Designing a nanobody against XisI

The target is the XisI protein from Cyanobacteriota.

Target sequence: MQTIFDKEHDHYQIVDLGWDKHRRIYNCVMHLDIKDGKIWIQRNQTDKLLADELVAMGVPKKDIVLGLQPVYAREYTGYGVA

Starting nanobody sequence: EVQLVESGGGVVQPGGSLRLSCAASGFTVSRARLYWYRQAAGIERELIASITTSGTTTYVDSVKGRFTISRDNSENTMYLQMNSLRAEDTGLYYCAAFLFNLATGRLGMYWGQGTLVTVSS

Structure prediction before any mutation:
Amino acid sequence: MQTIFDKEHDHYQIVDLGWDKHRRIYNCVMHLDIKDGKIWIQRNQTDKLLADELVAMGVPKKDIVLGLQPVYAREYTGYGVA
Amino acid sequence: EVQLVESGGGVVQPGGSLRLSCAASGFTVSRARLYWYRQAAGIERELIASITTSGTTTYVDSVKGRFTISRDNSENTMYLQMNSLRAEDTGLYYCAAFLFNLATGRLGMYWGQGTLVTVSS
């Protein structure tokens, strides 16, 4: 597992690297961006509910954007739309 | 241990000024995206200002031109200068940091306890 953080532009990735027998493992398991102070969840292949964890930490839902959802679906999530 | 401690809140008349401080420990303020939020009674926290690691600032429209976020890396402290205060600015003000906590291996938002600002005549 590697952390790849571009703190200057607020791009945060965790990448899983390795081998499962004969299969090469190379997968972005988490990708977050910060845009205008809002946290964008672009990818979550972890077993954690990242949005729920951020809310539990105190981040308002309107400041979390589910970027992994198409734009037309975001209005119905209860999170921010952009 | 990551810790954020706000100070500088108080009672001020409309049109007055206050400077809030956020003293950080357990991380370096220049290496995290930093925030000020506020919370009025009965309302969800509102993001009002942020500053990037490179020093780029962002403000909600209601405070633009009146509030200034800044940091002092030598004191490991973030500030909020609040001018031309209005009654609607009354609330509990929180500083926060989005960072990777090396001790816990977790990425997330870390908050102070808040400092109260009351704008009243």

All structures and binding outcomes here are computed, not measured.

The first candidate makes the binder mutations T53→Q and F100→V. T53 in CDR2 hydrogen-bonds to the backbone of target K7, while F100 in CDR3 rests against target T3 and F5. The variant is predicted to associate far less readily than the starting design, which remains the incumbent, or best design so far. No reliable pose emerges, and neither mutation can be blamed alone.

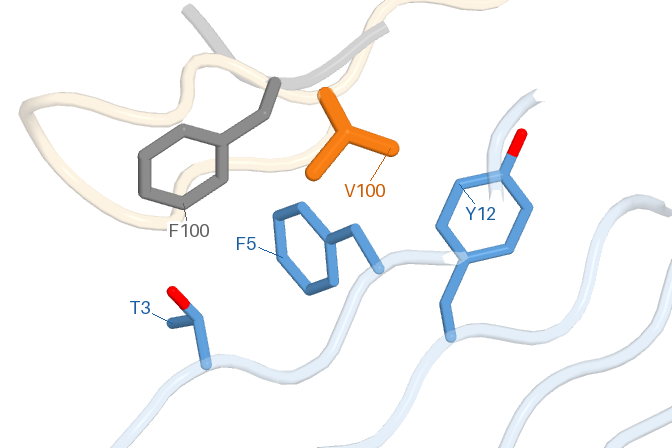
Binder F100→V near target T3, F5 and Y12, with the old side chain gray, the new one orange and target residues blue. Dashes in these pictures mark polar contacts in a single prediction; the discussion ignores those that don't recur across predictions.

Next, T53→E alone replaces the threonine that meets target K7. Set against the incumbent, this is a weaker predicted binder. Its pose is uncertain, but threonine's compact shape may suit this spot, and glutamate also brings negative charge near target E8 and D10.

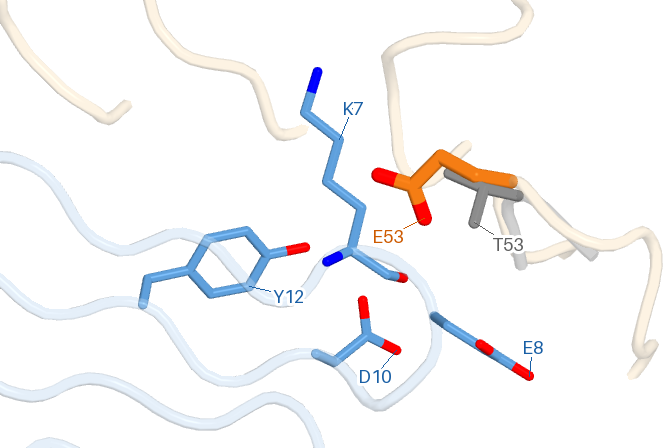
Binder T53→E near target K7, E8 and D10.

F98→L alters a CDR3 ring nestled against target Y12, I34 and I39. When modeled, it appears to impair binding greatly. No convincing complex forms, suggesting that this hydrophobic patch needs phenylalanine's shape as well as its greasiness.

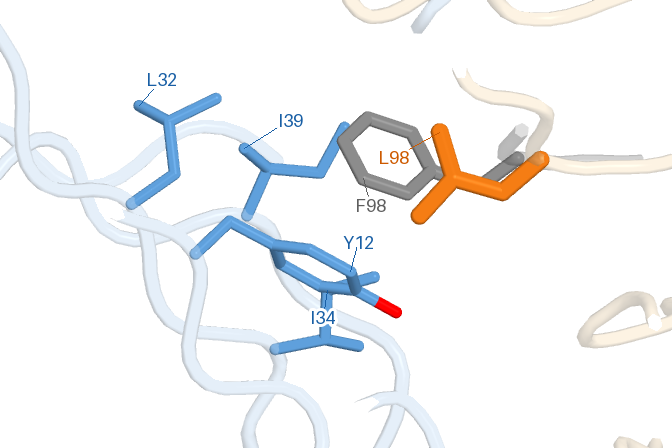
Binder F98→L beside target Y12, L32, I34 and I39.

F98→Y adds a hydroxyl to that ring, while Y35→H replaces a CDR1 tyrosine hydrogen-bonded to the backbone of target G37. Predicted binding is judged far worse, with no dependable pose. Both mutations add polarity where nonpolar contact may be preferred.

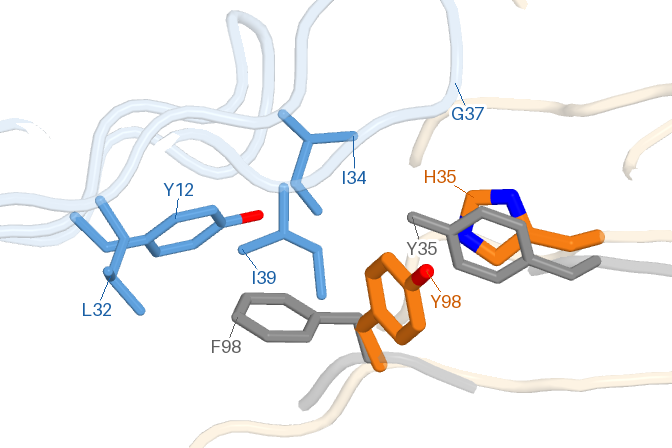
Binder F98→Y and Y35→H near target Y12, I34, G37 and I39.

R33→A removes a salt bridge to target D10 and contact with target I34, while Y35→Q and T53→D replace the partners of target G37 and K7. Together they sharply weaken computed binding. The pose is unresolved, plausibly because several anchors change at once.

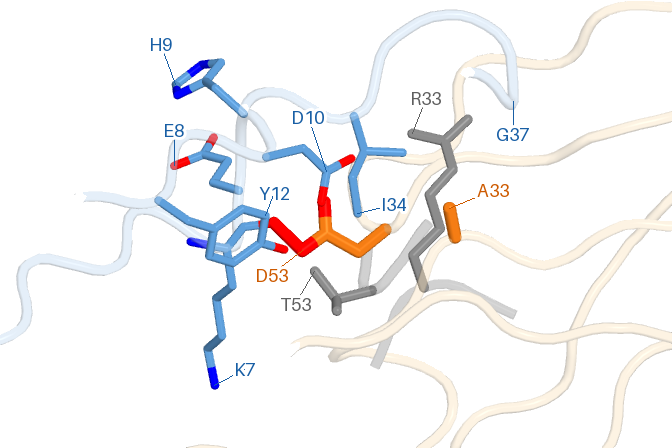
Binder R33→A and T53→D near target K7, E8, D10 and I34.

R33→N and T53→N put asparagines in place of the residues that engage target D10 and K7. This variant is expected to associate much less readily. It cannot be placed reliably, though asparagine may reproduce neither arginine's reach nor threonine's fit.

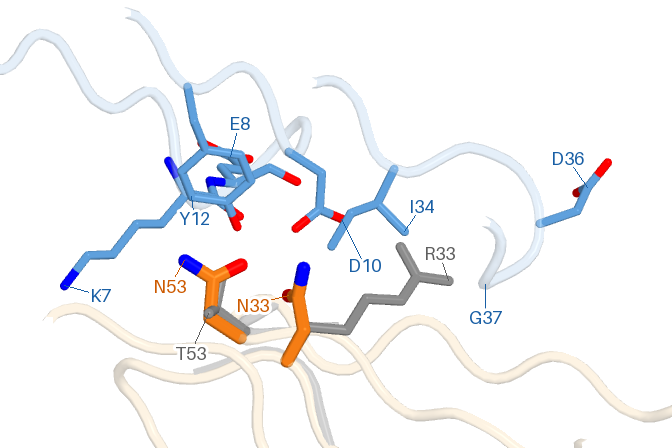
Binder R33→N and T53→N, laid onto the incumbent's pose, near target K7, D10 and I34.

R33→I gives up the salt bridge to target D10, alongside T56→I and L99→F at positions lacking steady target contact. The result is an equivalent predicted binder, so the incumbent stays. Binder I33 lies against target Y12 and I34, I56 grazes target E8, and F99 makes no steady contact. Elsewhere the binder gains packing with target D10, D36 and D63, while its F98 and L107 lose target Y12. The salt bridge seems replaceable when other contacts compensate.

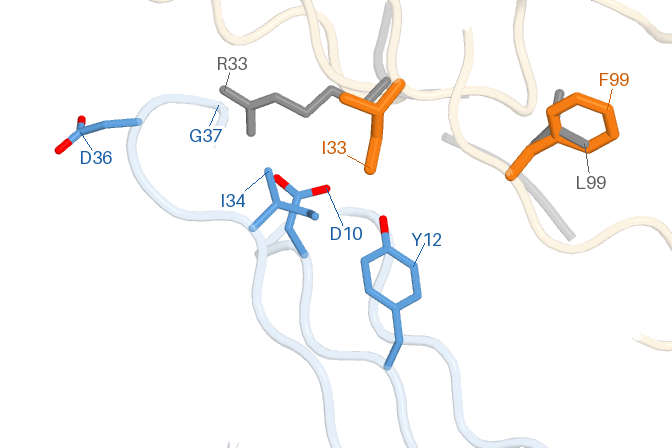
Binder R33→I and L99→F, with target D10, Y12 and I34.

T52→R and S54→H enlarge CDR2 residues that only brush target D10 and E8. In the model, the pair appears to impair binding. Both new residues hydrogen-bond to the backbone of target E8, and R52 forms a salt bridge with target D10, but binder L107 loses target M30. Added polar bonds may not repay lost hydrophobic contact.

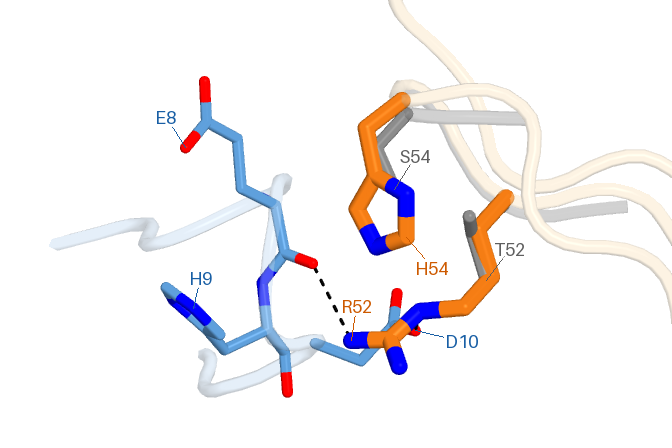
Binder T52→R and S54→H beside target E8, H9 and D10.

Y35→G strips away the side chain that covers target G37. Computed binding is judged far worse, and no trustworthy pose remains. A glycine on the target leaves backbone exposed, and a broad binder ring probably fits against that surface.

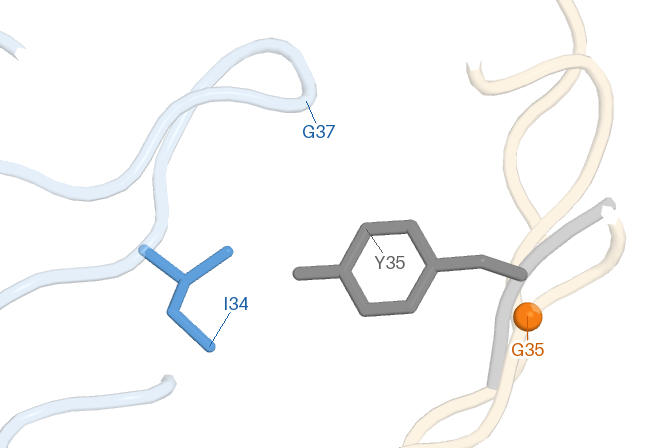
Binder Y35→G near target I34 and G37.

R31→E reverses a charge at the fringe of target K7, while Y35→T and T53→N replace the backbone partners of target G37 and K7. The combination greatly weakens predicted binding. There is no firm pose to inspect, but ring loss at binder position 35 is again a suspect.

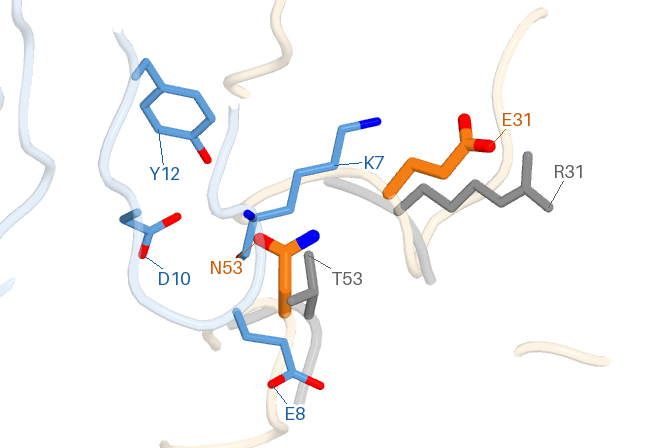
Binder T53→N and R31→E near target K7, E8 and D10.

R33→H and Y35→F change the partners of target D10 and G37, and L102→Y changes a residue without steady contact. This variant is predicted to associate more readily and becomes the incumbent. Binder H33 hydrogen-bonds to target D10 and touches target I34, F35 covers target I34 and G37, and binder T58 gains target D36. Y102 has no steady partner. The tyrosine hydroxyl at position 35 looks dispensable, although no single mutation can take the credit.

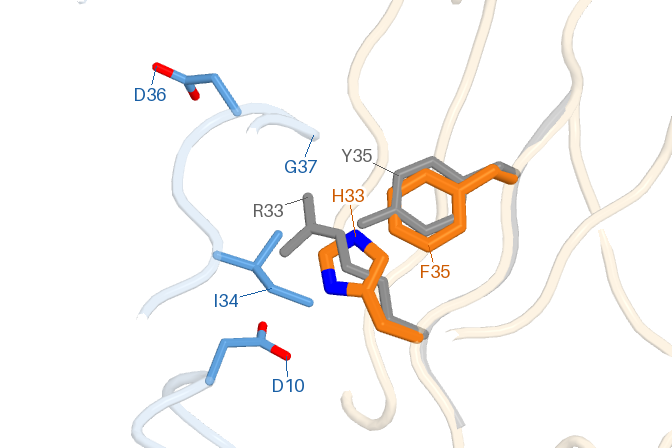
Binder R33→H and Y35→F near target D10, I34, D36 and G37.

F35→Y restores that hydroxyl, T58→Q alters the contact with target D36, and L107→N replaces a CDR3 leucine lying among target F5, Y12, M30 and L32. Against the incumbent, this is a far weaker predicted binder, with no settled pose. Since Y35 was tolerated earlier, a polar amide in the leucine's hydrophobic seat is a likelier cause.

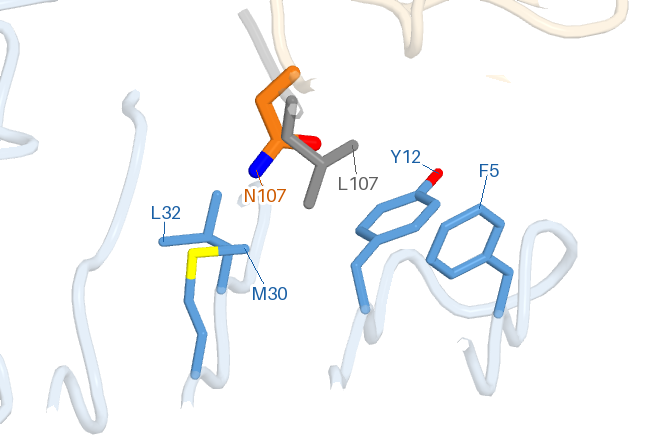
Binder L107→N among target F5, Y12, M30 and L32.

L107→R changes the same leucine, together with T52→N, at the edge of target D10, and R106→K, at the edge of target E53 and M57. Modeled together, they appear to impair binding severely. No clear pose results, and the cost of burying a charge at position 107 may be why.

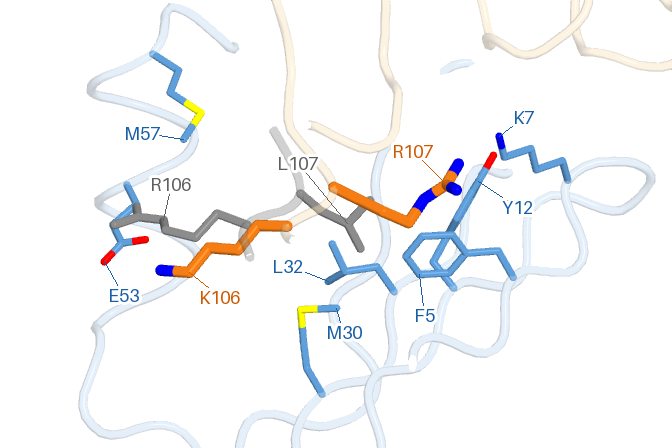
Binder L107→R and R106→K, laid onto the incumbent's pose, near target F5, Y12, M30, E53 and M57.

F98→T shrinks the residue that now touches target Y12, L32, I34 and I39. Its predicted binding is judged worse. Of those partners, T98 keeps only I34, and neighboring binder contacts rearrange. Threonine probably underfills the patch, though the contacts do not explain why leucine cost more in the earlier design.

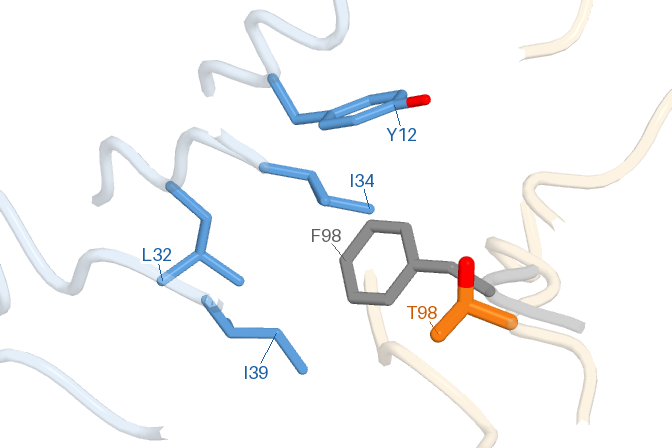
Binder F98→T beside target Y12, L32, I34 and I39.

F100→T shrinks the residue resting on target T3 and F5. The mutation strengthens computed binding and is carried forward. T100 touches target F5 and Y12 and hydrogen-bonds to target K7, while the backbone of binder Y102 gains a hydrogen bond to target T3. A small polar side chain may let the loop settle better. The similarly shaped valine was only tried alongside T53→Q, so its own effect is unknown.

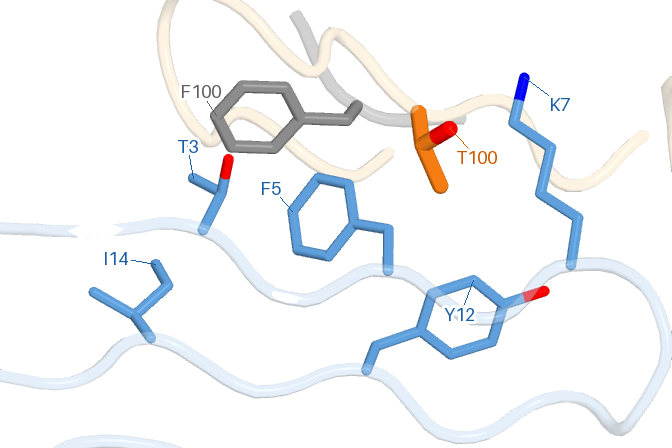
Binder F100→T near target T3, F5, K7 and Y12.

F35→A and F98→V remove the rings facing target G37 and target Y12, I34 and I39, while G108→I adds bulk where the binder skims target M57. The variant is expected to associate far less readily. Its lack of a credible pose fits the earlier losses on removing either ring.

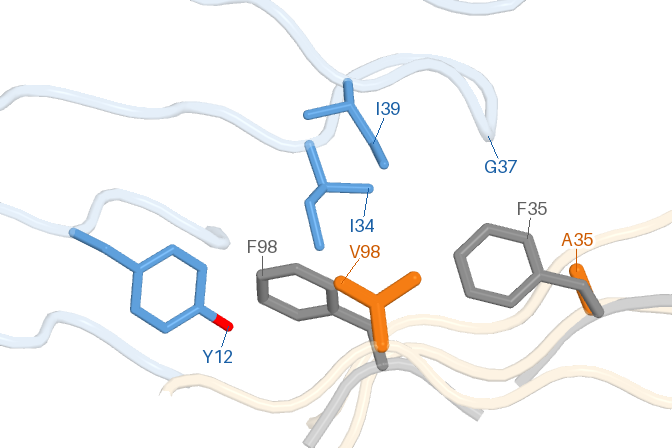
Binder F98→V and F35→A near target Y12, I34, G37 and I39.

H33→W enlarges the partner of target D10 and I34, while R31→Q and T52→N alter glancing contacts with target K7 and D10. Compared with the incumbent, this is a much weaker predicted binder. Q31 and N52 hydrogen-bond to those respective partners, and W33 spreads onto target F5, Y12 and L32. However, binder F98 loses target Y12, T100 loses target F5, and Y102 loses its bond to target T3. Tryptophan may be crowding out its neighbors.

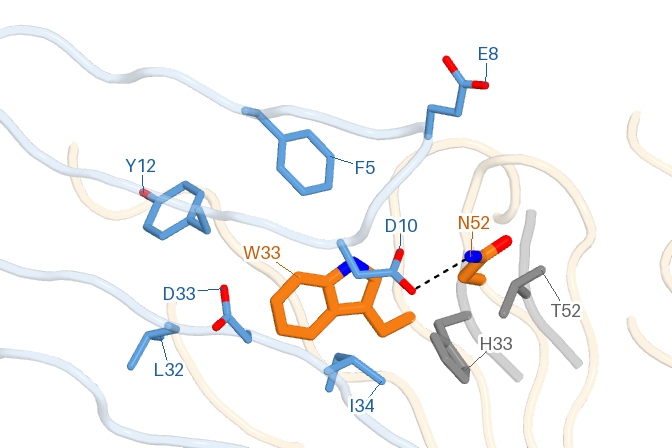
Binder H33→W and T52→N near target F5, D10, Y12 and I34.

T52→S and G108→N change residues that lightly touch target D10 and M57, respectively. In the model, they appear to enhance binding, and both are kept. Their own contacts stay marginal, while binder M109 gains contact with target M57. A subtle loop adjustment is possible, but the contacts do not fully explain the gain.

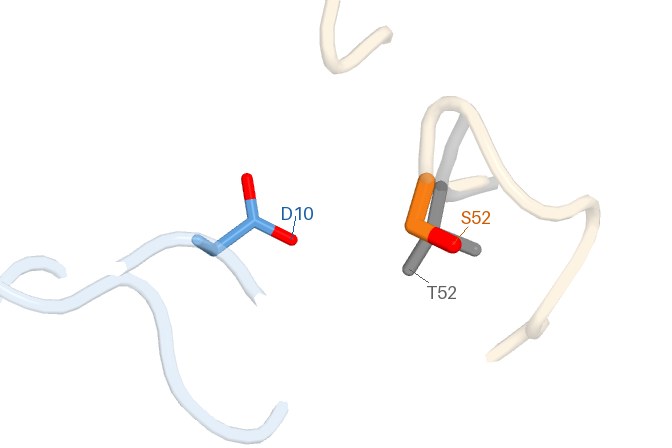
Binder T52→S beside target D10.

The best design overall carries R33→H, Y35→F, T52→S, F100→T, L102→Y and G108→N. It is predicted to bind far better than the start, with a confidently modeled interface.

Final nanobody sequence: EVQLVESGGGVVQPGGSLRLSCAASGFTVSRAHLFWYRQAAGIERELIASISTSGTTTYVDSVKGRFTISRDNSENTMYLQMNSLRAEDTGLYYCAAFLTNYATGRLNMYWGQGTLVTVSS

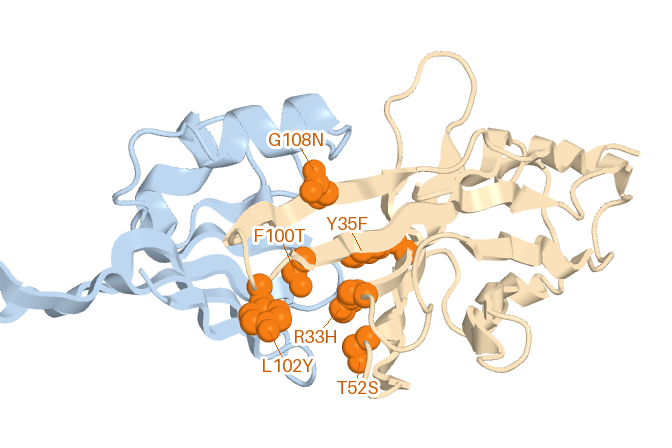
The whole final complex, with the target pale blue, the binder pale orange and side chains that differ from the start as orange spheres.

The predictions favor a hydrophobic center: binder F98 against target Y12, L32, I34 and I39, a phenyl ring at position 35 over target G37, and L107 against target F5 and M30. Around it, they favor a medium-sized residue such as histidine at 33 for target D10 and I34, threonine at 53 for the backbone of target K7, and a small threonine at 100, with Y102 reaching target T3 and F5. Binder Y37, E44, M109 and W111 cover the target stretch from M57 to P60, though alternatives there are untested.

The predictions disfavor removing the rings at 35 or 98 and placing an acid at 53. On the less direct evidence of combined mutations, they also disfavor polar or charged residues at 107 and bulky ones at 33 or 52, whose extra contacts can come at the expense of the hydrophobic center.